The starting design was a 120-residue nanobody modelled against a helix-turn-helix domain-containing protein from Blautia. It lay across a largely helical surface of the target, which it held through its CDR2 and CDR3 loops. No laboratory measurements were made, so every structure and outcome described here was computed.

Target sequence: VYKRQTFHRNFNQYLNDARLNYACHRLENTSDSITNICLDSGFESQRTFNRVFKERYKISPSDYRSTCLKDMLS

Starting nanobody sequence: QVQLQESGGGLVQAGGSLRLSCAASGSISSIKDVGWYRQAPGKEREFVAGIRRRRIKVYADSVKGRFTISRDNDTVYLQMNSLKPEDTAVYYCAATTLYLLTTADAYDYWGQGTQVTVSS

In silico complex, binder last:
């Protein structure tokens, strides 16, 4: 499939998308601490991580993990 | 390798309801996010709603409280209530293997669209 239609994100949006993609994968597939996931994802602080994550997904990283666990066990 | 087919569009009076369906087929086990987007004539395509798994749901402010996204197996639904003329658009289903929900340029797979027309 060719992605001819391009939506132009600025550089910061692109970086945060990559960081969030990595973070979500870790939150779903590991029991690693939220602090370690934040740092390994490339965020400068947990405050920034929580804000960016919540702006995108409308829930906190910890609530995201809890929700994913519920979906997996159901 | 993923194919999406929208259905459920049509003509409805203002205040009415429609339910859109998006059936996914093909190599769907890797799909993370499914979203609905819409495009009115002369406007850019805009995000409407997105779903990850069954419970992680995000809505555009303009539809919050009126539209509900849901999922049953390989089919994603958009229940549209209290429809307004400004909801008139072609509605597209989109899917991605990434964890992005609201970011359209990361969506790899798009359906052909279904027309929703809301008359006064």
């Amino acid at each position: 499939v060719y992605k001819r239609q391009t939506f132009h994100r600025n550089f910061n949006q692109y970086l945060n998308d990559a960081r969030l993609n990595y973070a979500c994968h870790r939150l779903e597939n590991t029991s690693d601490s939220i602090t370690n996931i934040c740092l390994d994802s490339g965020f400068e602080s947990q405050r920034t991580f929580n804000r960016v994550f919540k702006e995108r997904y409308k829930i906190s990283p910890s609530d995201y993990r809890s929700t994913c666990l519920k979906d997996m066990l159901s | 390798q993923v194919q999406l087919q929208e259905s459920g569009g049509g003509l409805v009076q203002a205040g009415g309801s429609l339910r859109l369906s998006c059936a996914a087929s093909g190599s769907i086990s890797s799909i993370k996010d499914v979203g609905w987007y819409r495009q009115a004539p002369g406007k850019e395509r805009e995000f409407v709603a997105g779903i990850r798994r069954r419970r992680i749901k995000v809505y555009a402010d303009s539809v919050k409280g009126r539209f509900t996204i849901s999922r049953d197996n390989d089919t994603v639904y958009l229940q549209m209530n209290s429809l307004k003329p400004e909801d008139t658009a072609v509605y597209y289903c989109a899917a991605t293997t990434l964890y992005l929900l609201t970011t359209a340029d990361a969506y790899d797979y798009w359906g052909q669209g279904t027309q929703v027309t809301v008359s006064s």

Residues are numbered sequentially along each chain, without an antibody numbering scheme. In CDR2, R52 lay against target Y57 and Y64, R53 and R55 formed salt bridges with target E28 and D71 respectively, I56 rested on target Y64 and T67, and V58 met target Y57 and K58. In CDR3, Y99 lay along target N21, C24, H25 and E28, with backbone hydrogen bonds to target N21 and Y57. Further along that loop, L101 touched target Y57, T103 reached target R9 and R56, and A104 met target F7. Each mutant was made from, and compared with, the best design up to that point, called the working design.

The CDR3 mutant L101Y/Y109F was predicted to be harmful. Binder L101 had rested against the ring of target Y57, whereas Y109 had no consistent contact. The mutant could not be placed reliably on the target, so its new contacts were unknown. Tyrosine may have been too bulky for the leucine's position, but the two substitutions were not separated.

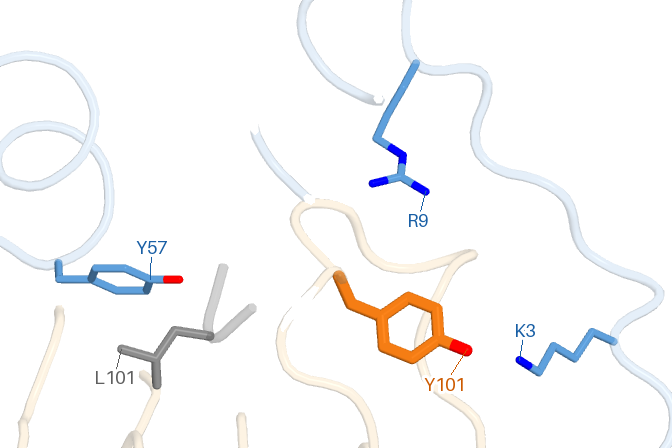
L101Y laid onto the earlier design's pose near target K3, R9 and Y57, with the old side chain gray, the new one orange and target residues blue. Each close-up shows one of several predicted models, with close polar atoms joined by dashes; a bond that most other predictions lack is treated as absent in the text.

R54N/Y99N, spanning CDR2 and CDR3, was computed to be unfavorable. Binder R54 had only grazed target D71, while Y99 had covered the stretch from target N21 to E28 and hydrogen-bonded to E28. No dependable binding geometry emerged. A small, polar asparagine could hardly cover the same surface as tyrosine, which made Y99N the likelier cause, though not a proven one.

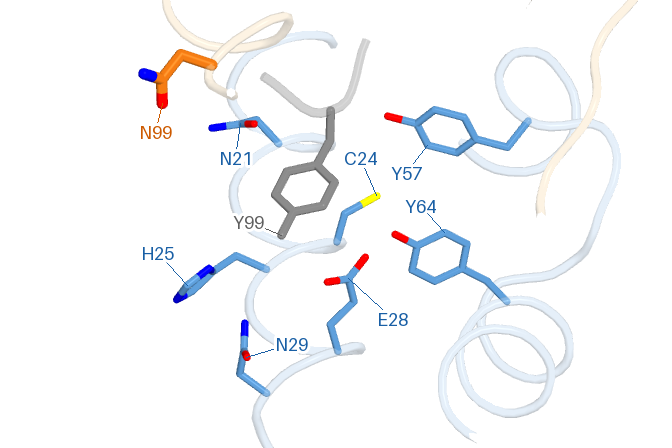
Y99N laid onto the earlier design's pose, among target residues including N21, C24, H25 and E28.

In CDR1, D33T was predicted to be very helpful, and it entered the working design. Neither the aspartate nor the threonine made steady contact with the target. The visible changes were in CDR2, where R52 left target Y57 and Y64 to form a salt bridge with target E28, and R53 gained contact with target C68 and M72. Removing a negative charge may have freed these arginines to settle differently, although such an indirect effect could only be inferred.

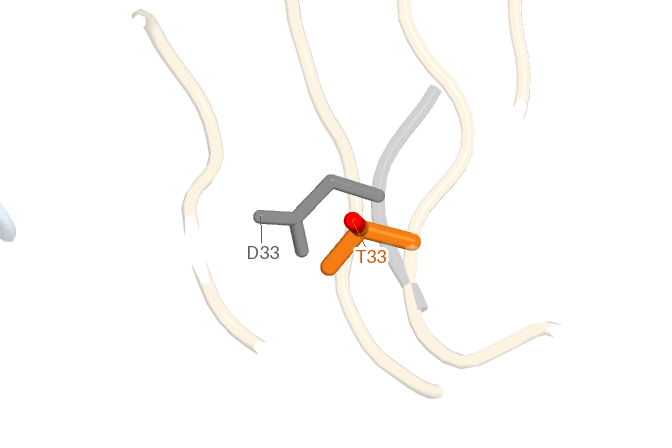
D33T, with no target residue close enough to be drawn.

The CDR3 substitution T102K was computed to be strongly unfavorable. The threonine had sat at the edge of target R56, and with lysine the model found no reliable arrangement of the complex. The longer side chain may have lacked room, and its positive charge beside that arginine could have added repulsion.

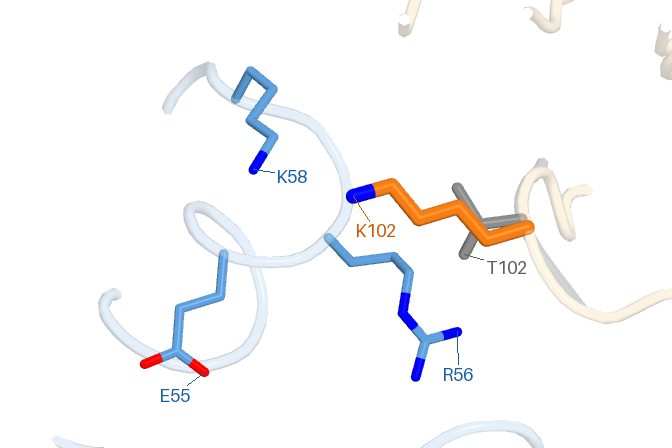
T102K laid onto the earlier design's pose, near target E55, R56 and K58.

R55Q, in CDR2, was predicted to be harmless but offered no gain, and it was not kept. The glutamine retained the contact with target T67 and the backbone hydrogen bond to target D71, but lost the arginine's salt bridge to D71 and its hydrogen bond to the backbone of target K70. Elsewhere, binder T102 settled against target R56, and binder D105 lost a salt bridge to target R9. The charge at position 55 therefore appeared dispensable.

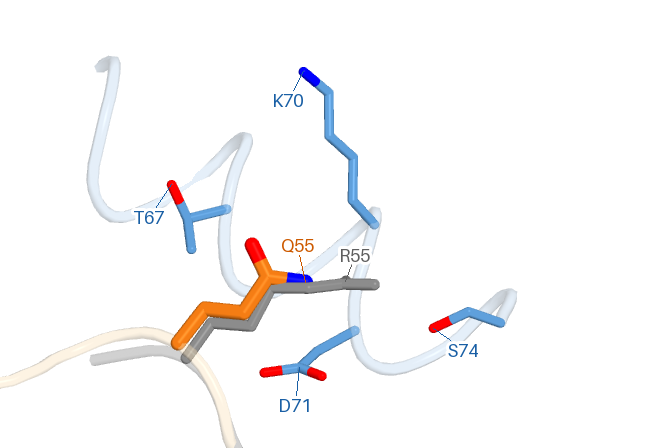
R55Q beside target T67, K70, D71 and S74.

For L101H in CDR3, the computed effect was highly unfavorable. The leucine had lain against target Y57, but the histidine sat against target D17 instead, and neighboring binder L100 lost its contact with target N21. A polar ring was apparently a poor replacement for a branched hydrocarbon on the tyrosine's surface. This was consistent with the L101Y/Y109F result, and here the effect belonged to position 101 alone.

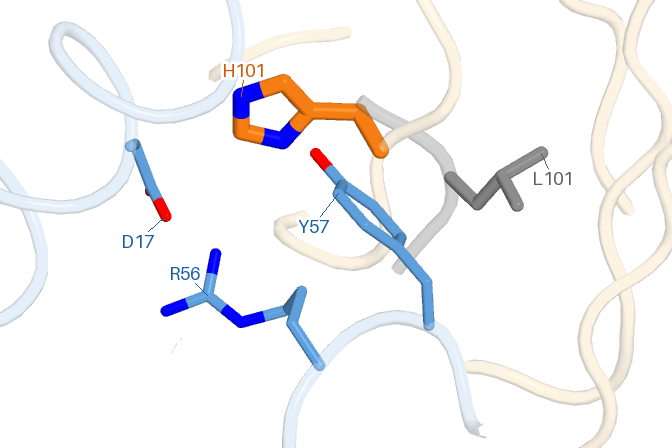
L101H with target D17, R56 and Y57.

I56W/Y99L, which altered both contacting loops, was predicted to be very harmful. In the working design, binder I56 fitted against target Y64, T67 and C68, and the Y99 side chain hydrogen-bonded to target H25 and N29. The mutant's position on the target was too uncertain to interpret. Tryptophan could have crowded the first site, and leucine had no hydroxyl to offer the second, so either or both could have been responsible.

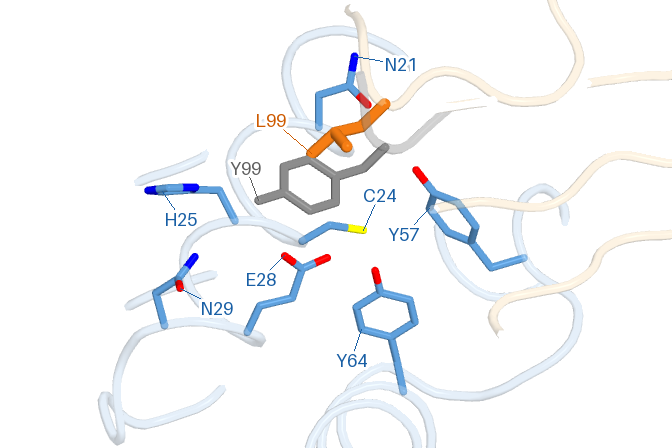
Y99L among target residues including C24, H25, E28 and N29.

The milder CDR2 substitution I56M was computed to be unfavorable. Methionine reached the same target residues as isoleucine, namely Y64, T67 and C68, but contacts shifted elsewhere. Binder R55 left target T67, and the backbone hydrogen bond to target Y57 passed from binder Y99 to L100. The compact, branched isoleucine may have seated the nanobody more firmly than a flexible chain could.

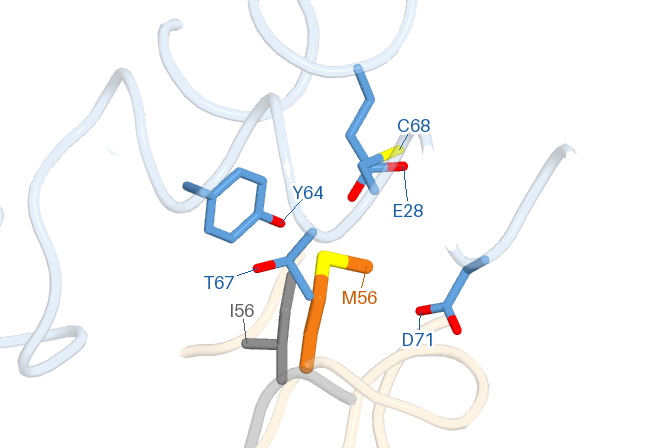
I56M near target Y64, T67, C68 and D71.

V34F, in CDR1, was predicted to be helpful and joined D33T in the working design. Position 34 had no steady contact with the target before or after, and the only new contact was between binder R55 and target K70. The larger hydrophobic side chain may have supported the binding loops from within the nanobody, but the interface itself offered little explanation.

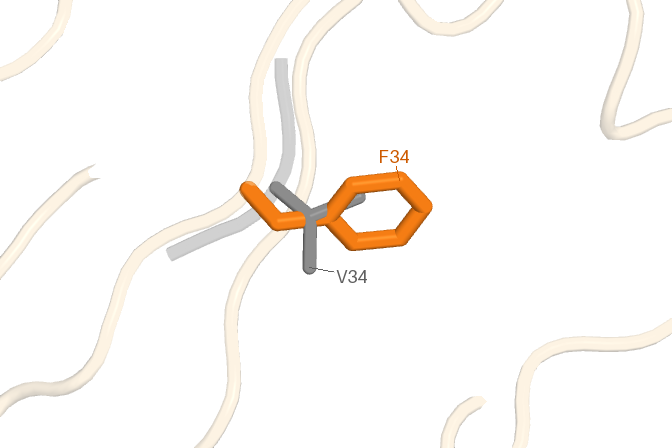
V34F, with no target residue near enough to appear.

Y99V, in CDR3, was computed to be unfavorable. Valine touched only target N21 and C24, giving up the tyrosine's contact with target H25 and E28 and its hydrogen bonds. The whole nanobody shifted, with binder R53 leaving target C68 and binder V58 moving from target K58 to R56. This single substitution suggested that the long ring and its hydroxyl helped fix the binding orientation, in agreement with the double mutants carrying asparagine or leucine here.

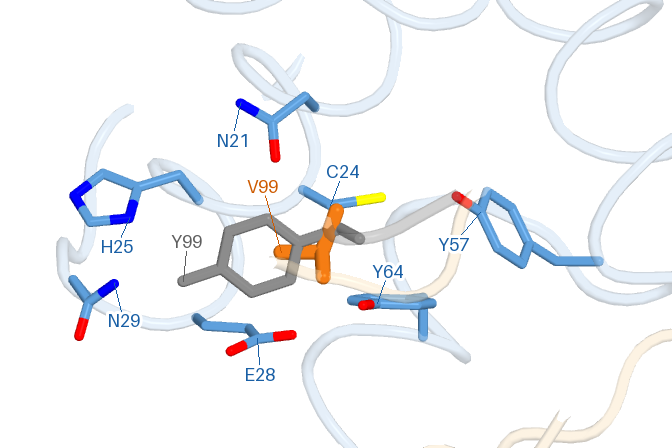
Y99V with target residues including N21, C24, H25, E28 and N29.

K57I/A104L, in CDR2 and CDR3 respectively, was computed to be favorable, and both substitutions were carried forward. Neither binder position made steady contact with the target before or after, since the early contact between A104 and target F7 had already lapsed. Both became more hydrophobic, but the contacts did not explain the gain, and neither substitution could be credited alone.

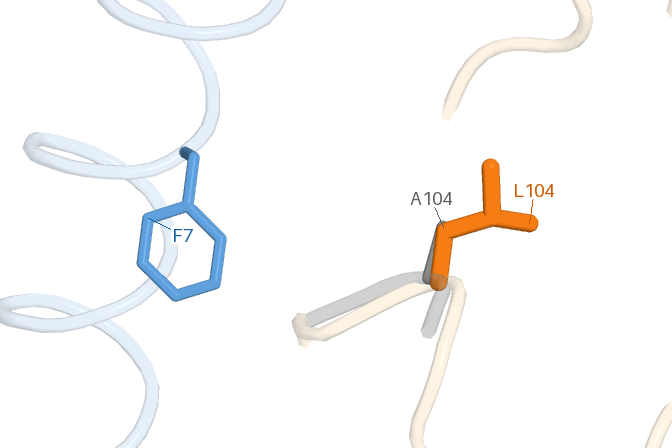
A104L near target F7.

R52K/D105Y, again in CDR2 and CDR3, was predicted to be strongly harmful. Lysine preserved the salt bridge to target E28. The tyrosine lay against target Y14 and D17 and hydrogen-bonded to D17, whereas the aspartate had only brushed Y14. However, binder T103 lost its own hydrogen bond to target D17, and binder R53 lost contact with target C68. The new contacts may have displaced better ones, although the share of each substitution was unresolved.

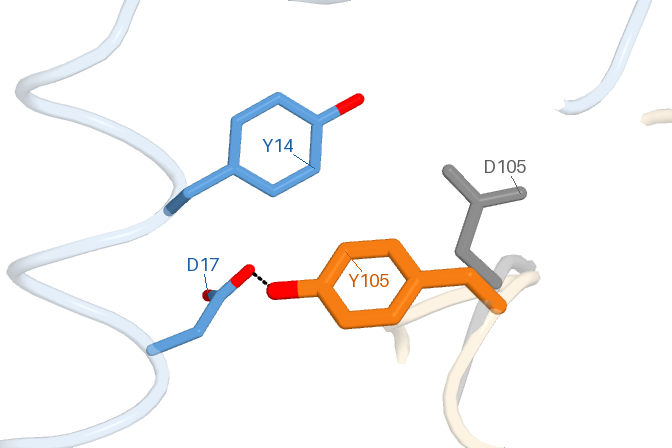
D105Y beside target Y14 and D17.

The CDR3 substitution L100D was computed to be very unfavorable. The leucine had rested on target D17 and N21. The aspartate formed a salt bridge with target R56, but it also brought a negative charge close to D17, and the hydrogen bond from binder T103 to D17 disappeared. Repulsion and the loss of the leucine's close fit probably outweighed the new ion pair.

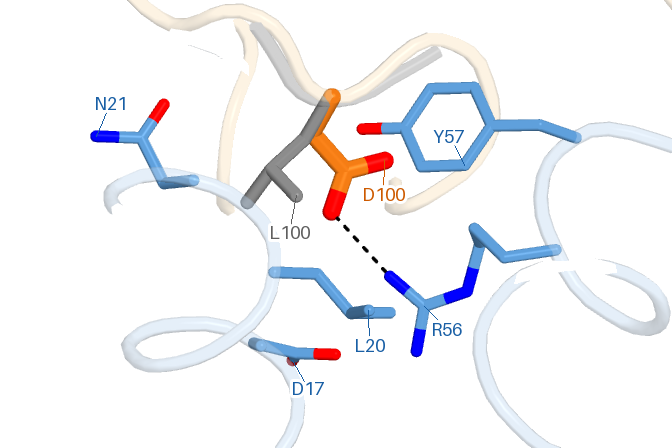
L100D among target D17, L20, N21, R56 and Y57.

At the same position, L100M was predicted to be harmful. Methionine kept the contact with target D17 but lost the one with target N21. The penalty was smaller than for aspartate, suggesting that an uncharged, hydrophobic side chain met part of the requirement and that the branched shape of leucine supplied the rest.

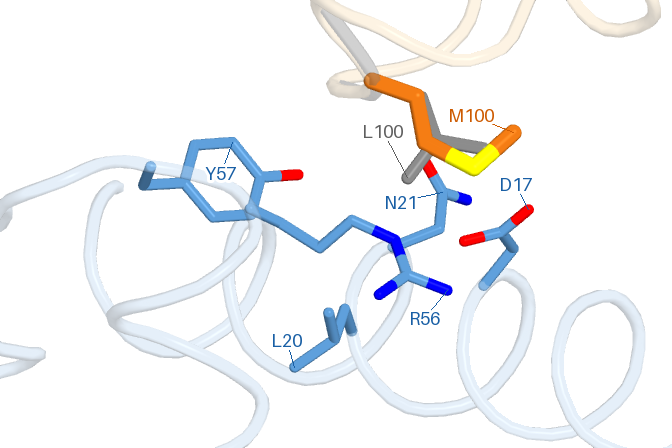
L100M among target D17, L20, N21, R56 and Y57.

I56W/L101W, in CDR2 and CDR3, had a strongly unfavorable computed effect. It put the largest side chain in place of both the isoleucine against target Y64, T67 and C68 and the leucine against target Y57, and no trustworthy model of the complex resulted. Crowding was a plausible cause, though it could not be assigned to one site, and smaller replacements had already fared poorly at each.

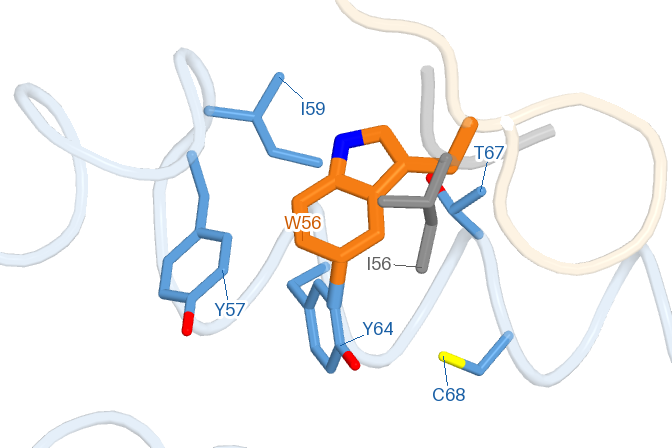
I56W near target Y57, I59, Y64, T67 and C68.

In CDR2, R54L was predicted to be neutral, and the working design kept its arginine. That residue hydrogen-bonded to target D71 through its backbone, a bond that leucine preserved while also resting against D71. A backbone interaction needs no particular side chain, which probably explained the tolerance. It also pointed toward Y99N as the cause of the R54N/Y99N result, although asparagine was never tested alone at either position.

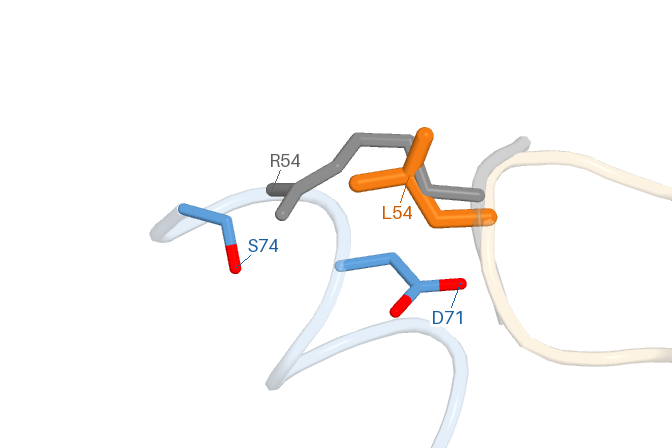
R54L beside target D71 and S74.

R55Y/L101F, which placed an aromatic ring in each contacting loop, was predicted to be very harmful. The tyrosine still touched target D71 but lost both the salt bridge and the backbone hydrogen bond, while the phenylalanine stayed against target Y57. Because R55Q had been tolerated, the lost charge alone was an unlikely cause. The missing backbone bond or a poorer fit of the ring at position 101 could each have contributed.

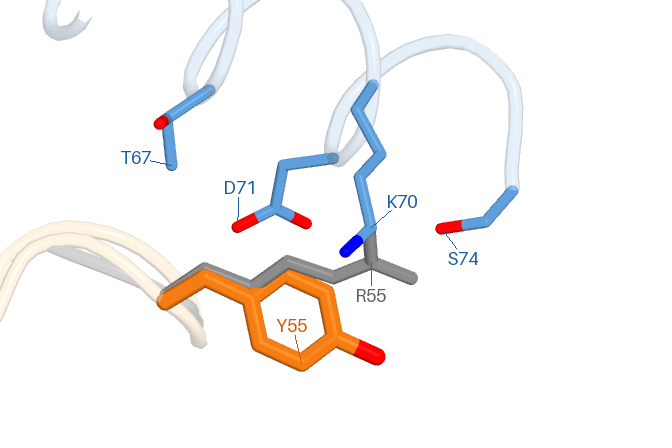
R55Y with target T67, K70, D71 and S74.

T102L, in CDR3, was computed to be highly unfavorable. Leucine made fuller contact with target R56 than threonine had, and no contacts were lost, so the interface did not account for the decline. Since charged lysine and nonpolar leucine both fared badly, the small size of threonine or its influence on the loop's shape may have been what mattered.

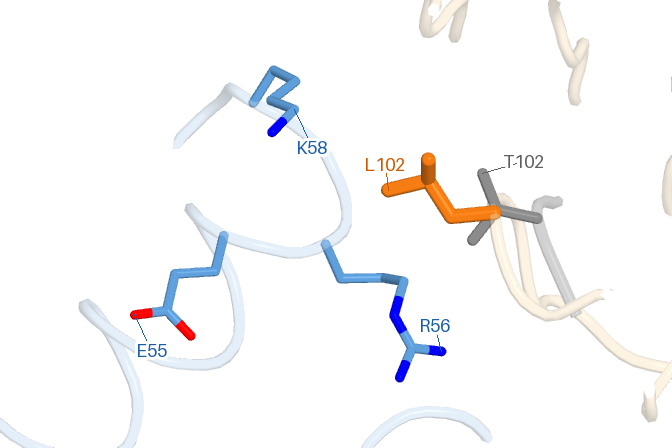
T102L near target E55, R56 and K58.

The neighboring substitution T103R was predicted to be strongly harmful. Threonine had rested against target D17 and hydrogen-bonded to it, and arginine kept the contact while replacing that bond with a salt bridge. Despite the complementary charges, a long, flexible side chain may have held the loop less precisely than a short hydroxyl-bearing one.

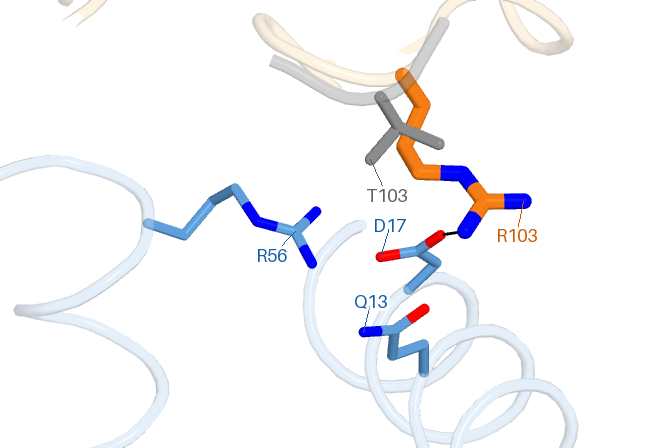
T103R with target Q13, D17 and R56.

The best design overall carried D33T/V34F/K57I/A104L. Its interface was modelled with confidence and was predicted to be far better than that of the starting design, although none of the substituted residues made steady contact with the target.

Final nanobody sequence: QVQLQESGGGLVQAGGSLRLSCAASGSISSIKTFGWYRQAPGKEREFVAGIRRRRIIVYADSVKGRFTISRDNDTVYLQMNSLKPEDTAVYYCAATTLYLLTTLDAYDYWGQGTQVTVSS

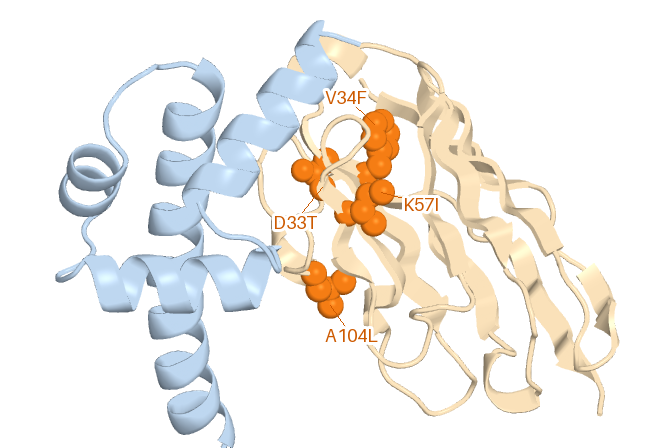
The whole final complex, with the target pale blue, the binder pale orange and the side chains that differ from the start shown as orange spheres.

For this target, the predictions favored a closely fitted CDR3. Tyrosine at binder position 99 spanned target C24, H25 and E28, hydrogen-bonding to H25 and N29 and, through its backbone, to N21 and Y57. Leucines at 98, 100 and 101 covered target N21, D17 and Y57, threonine was preferred at 102, and another threonine at 103 hydrogen-bonded to target D17. In CDR2, the favored design placed isoleucine at 56 against target Y64, T67 and C68, valine at 58 against target Y57 and K58, and arginines at 52 and 53 paired with target E28. Binder positions 54 and 55 held target D71 through their backbones and tolerated leucine and glutamine respectively.

The predictions argued against shortening the side chain at 99, placing a negative charge at 100, introducing rings at 101, lengthening the threonines at 102 and 103, and replacing the isoleucine at 56. A new salt bridge or extra contact was not enough to make a substitution favorable. The computed gains came from keeping the contacting residues and changing those just outside the interface, with threonine at 33, phenylalanine at 34, and isoleucine at 57 together with leucine at 104.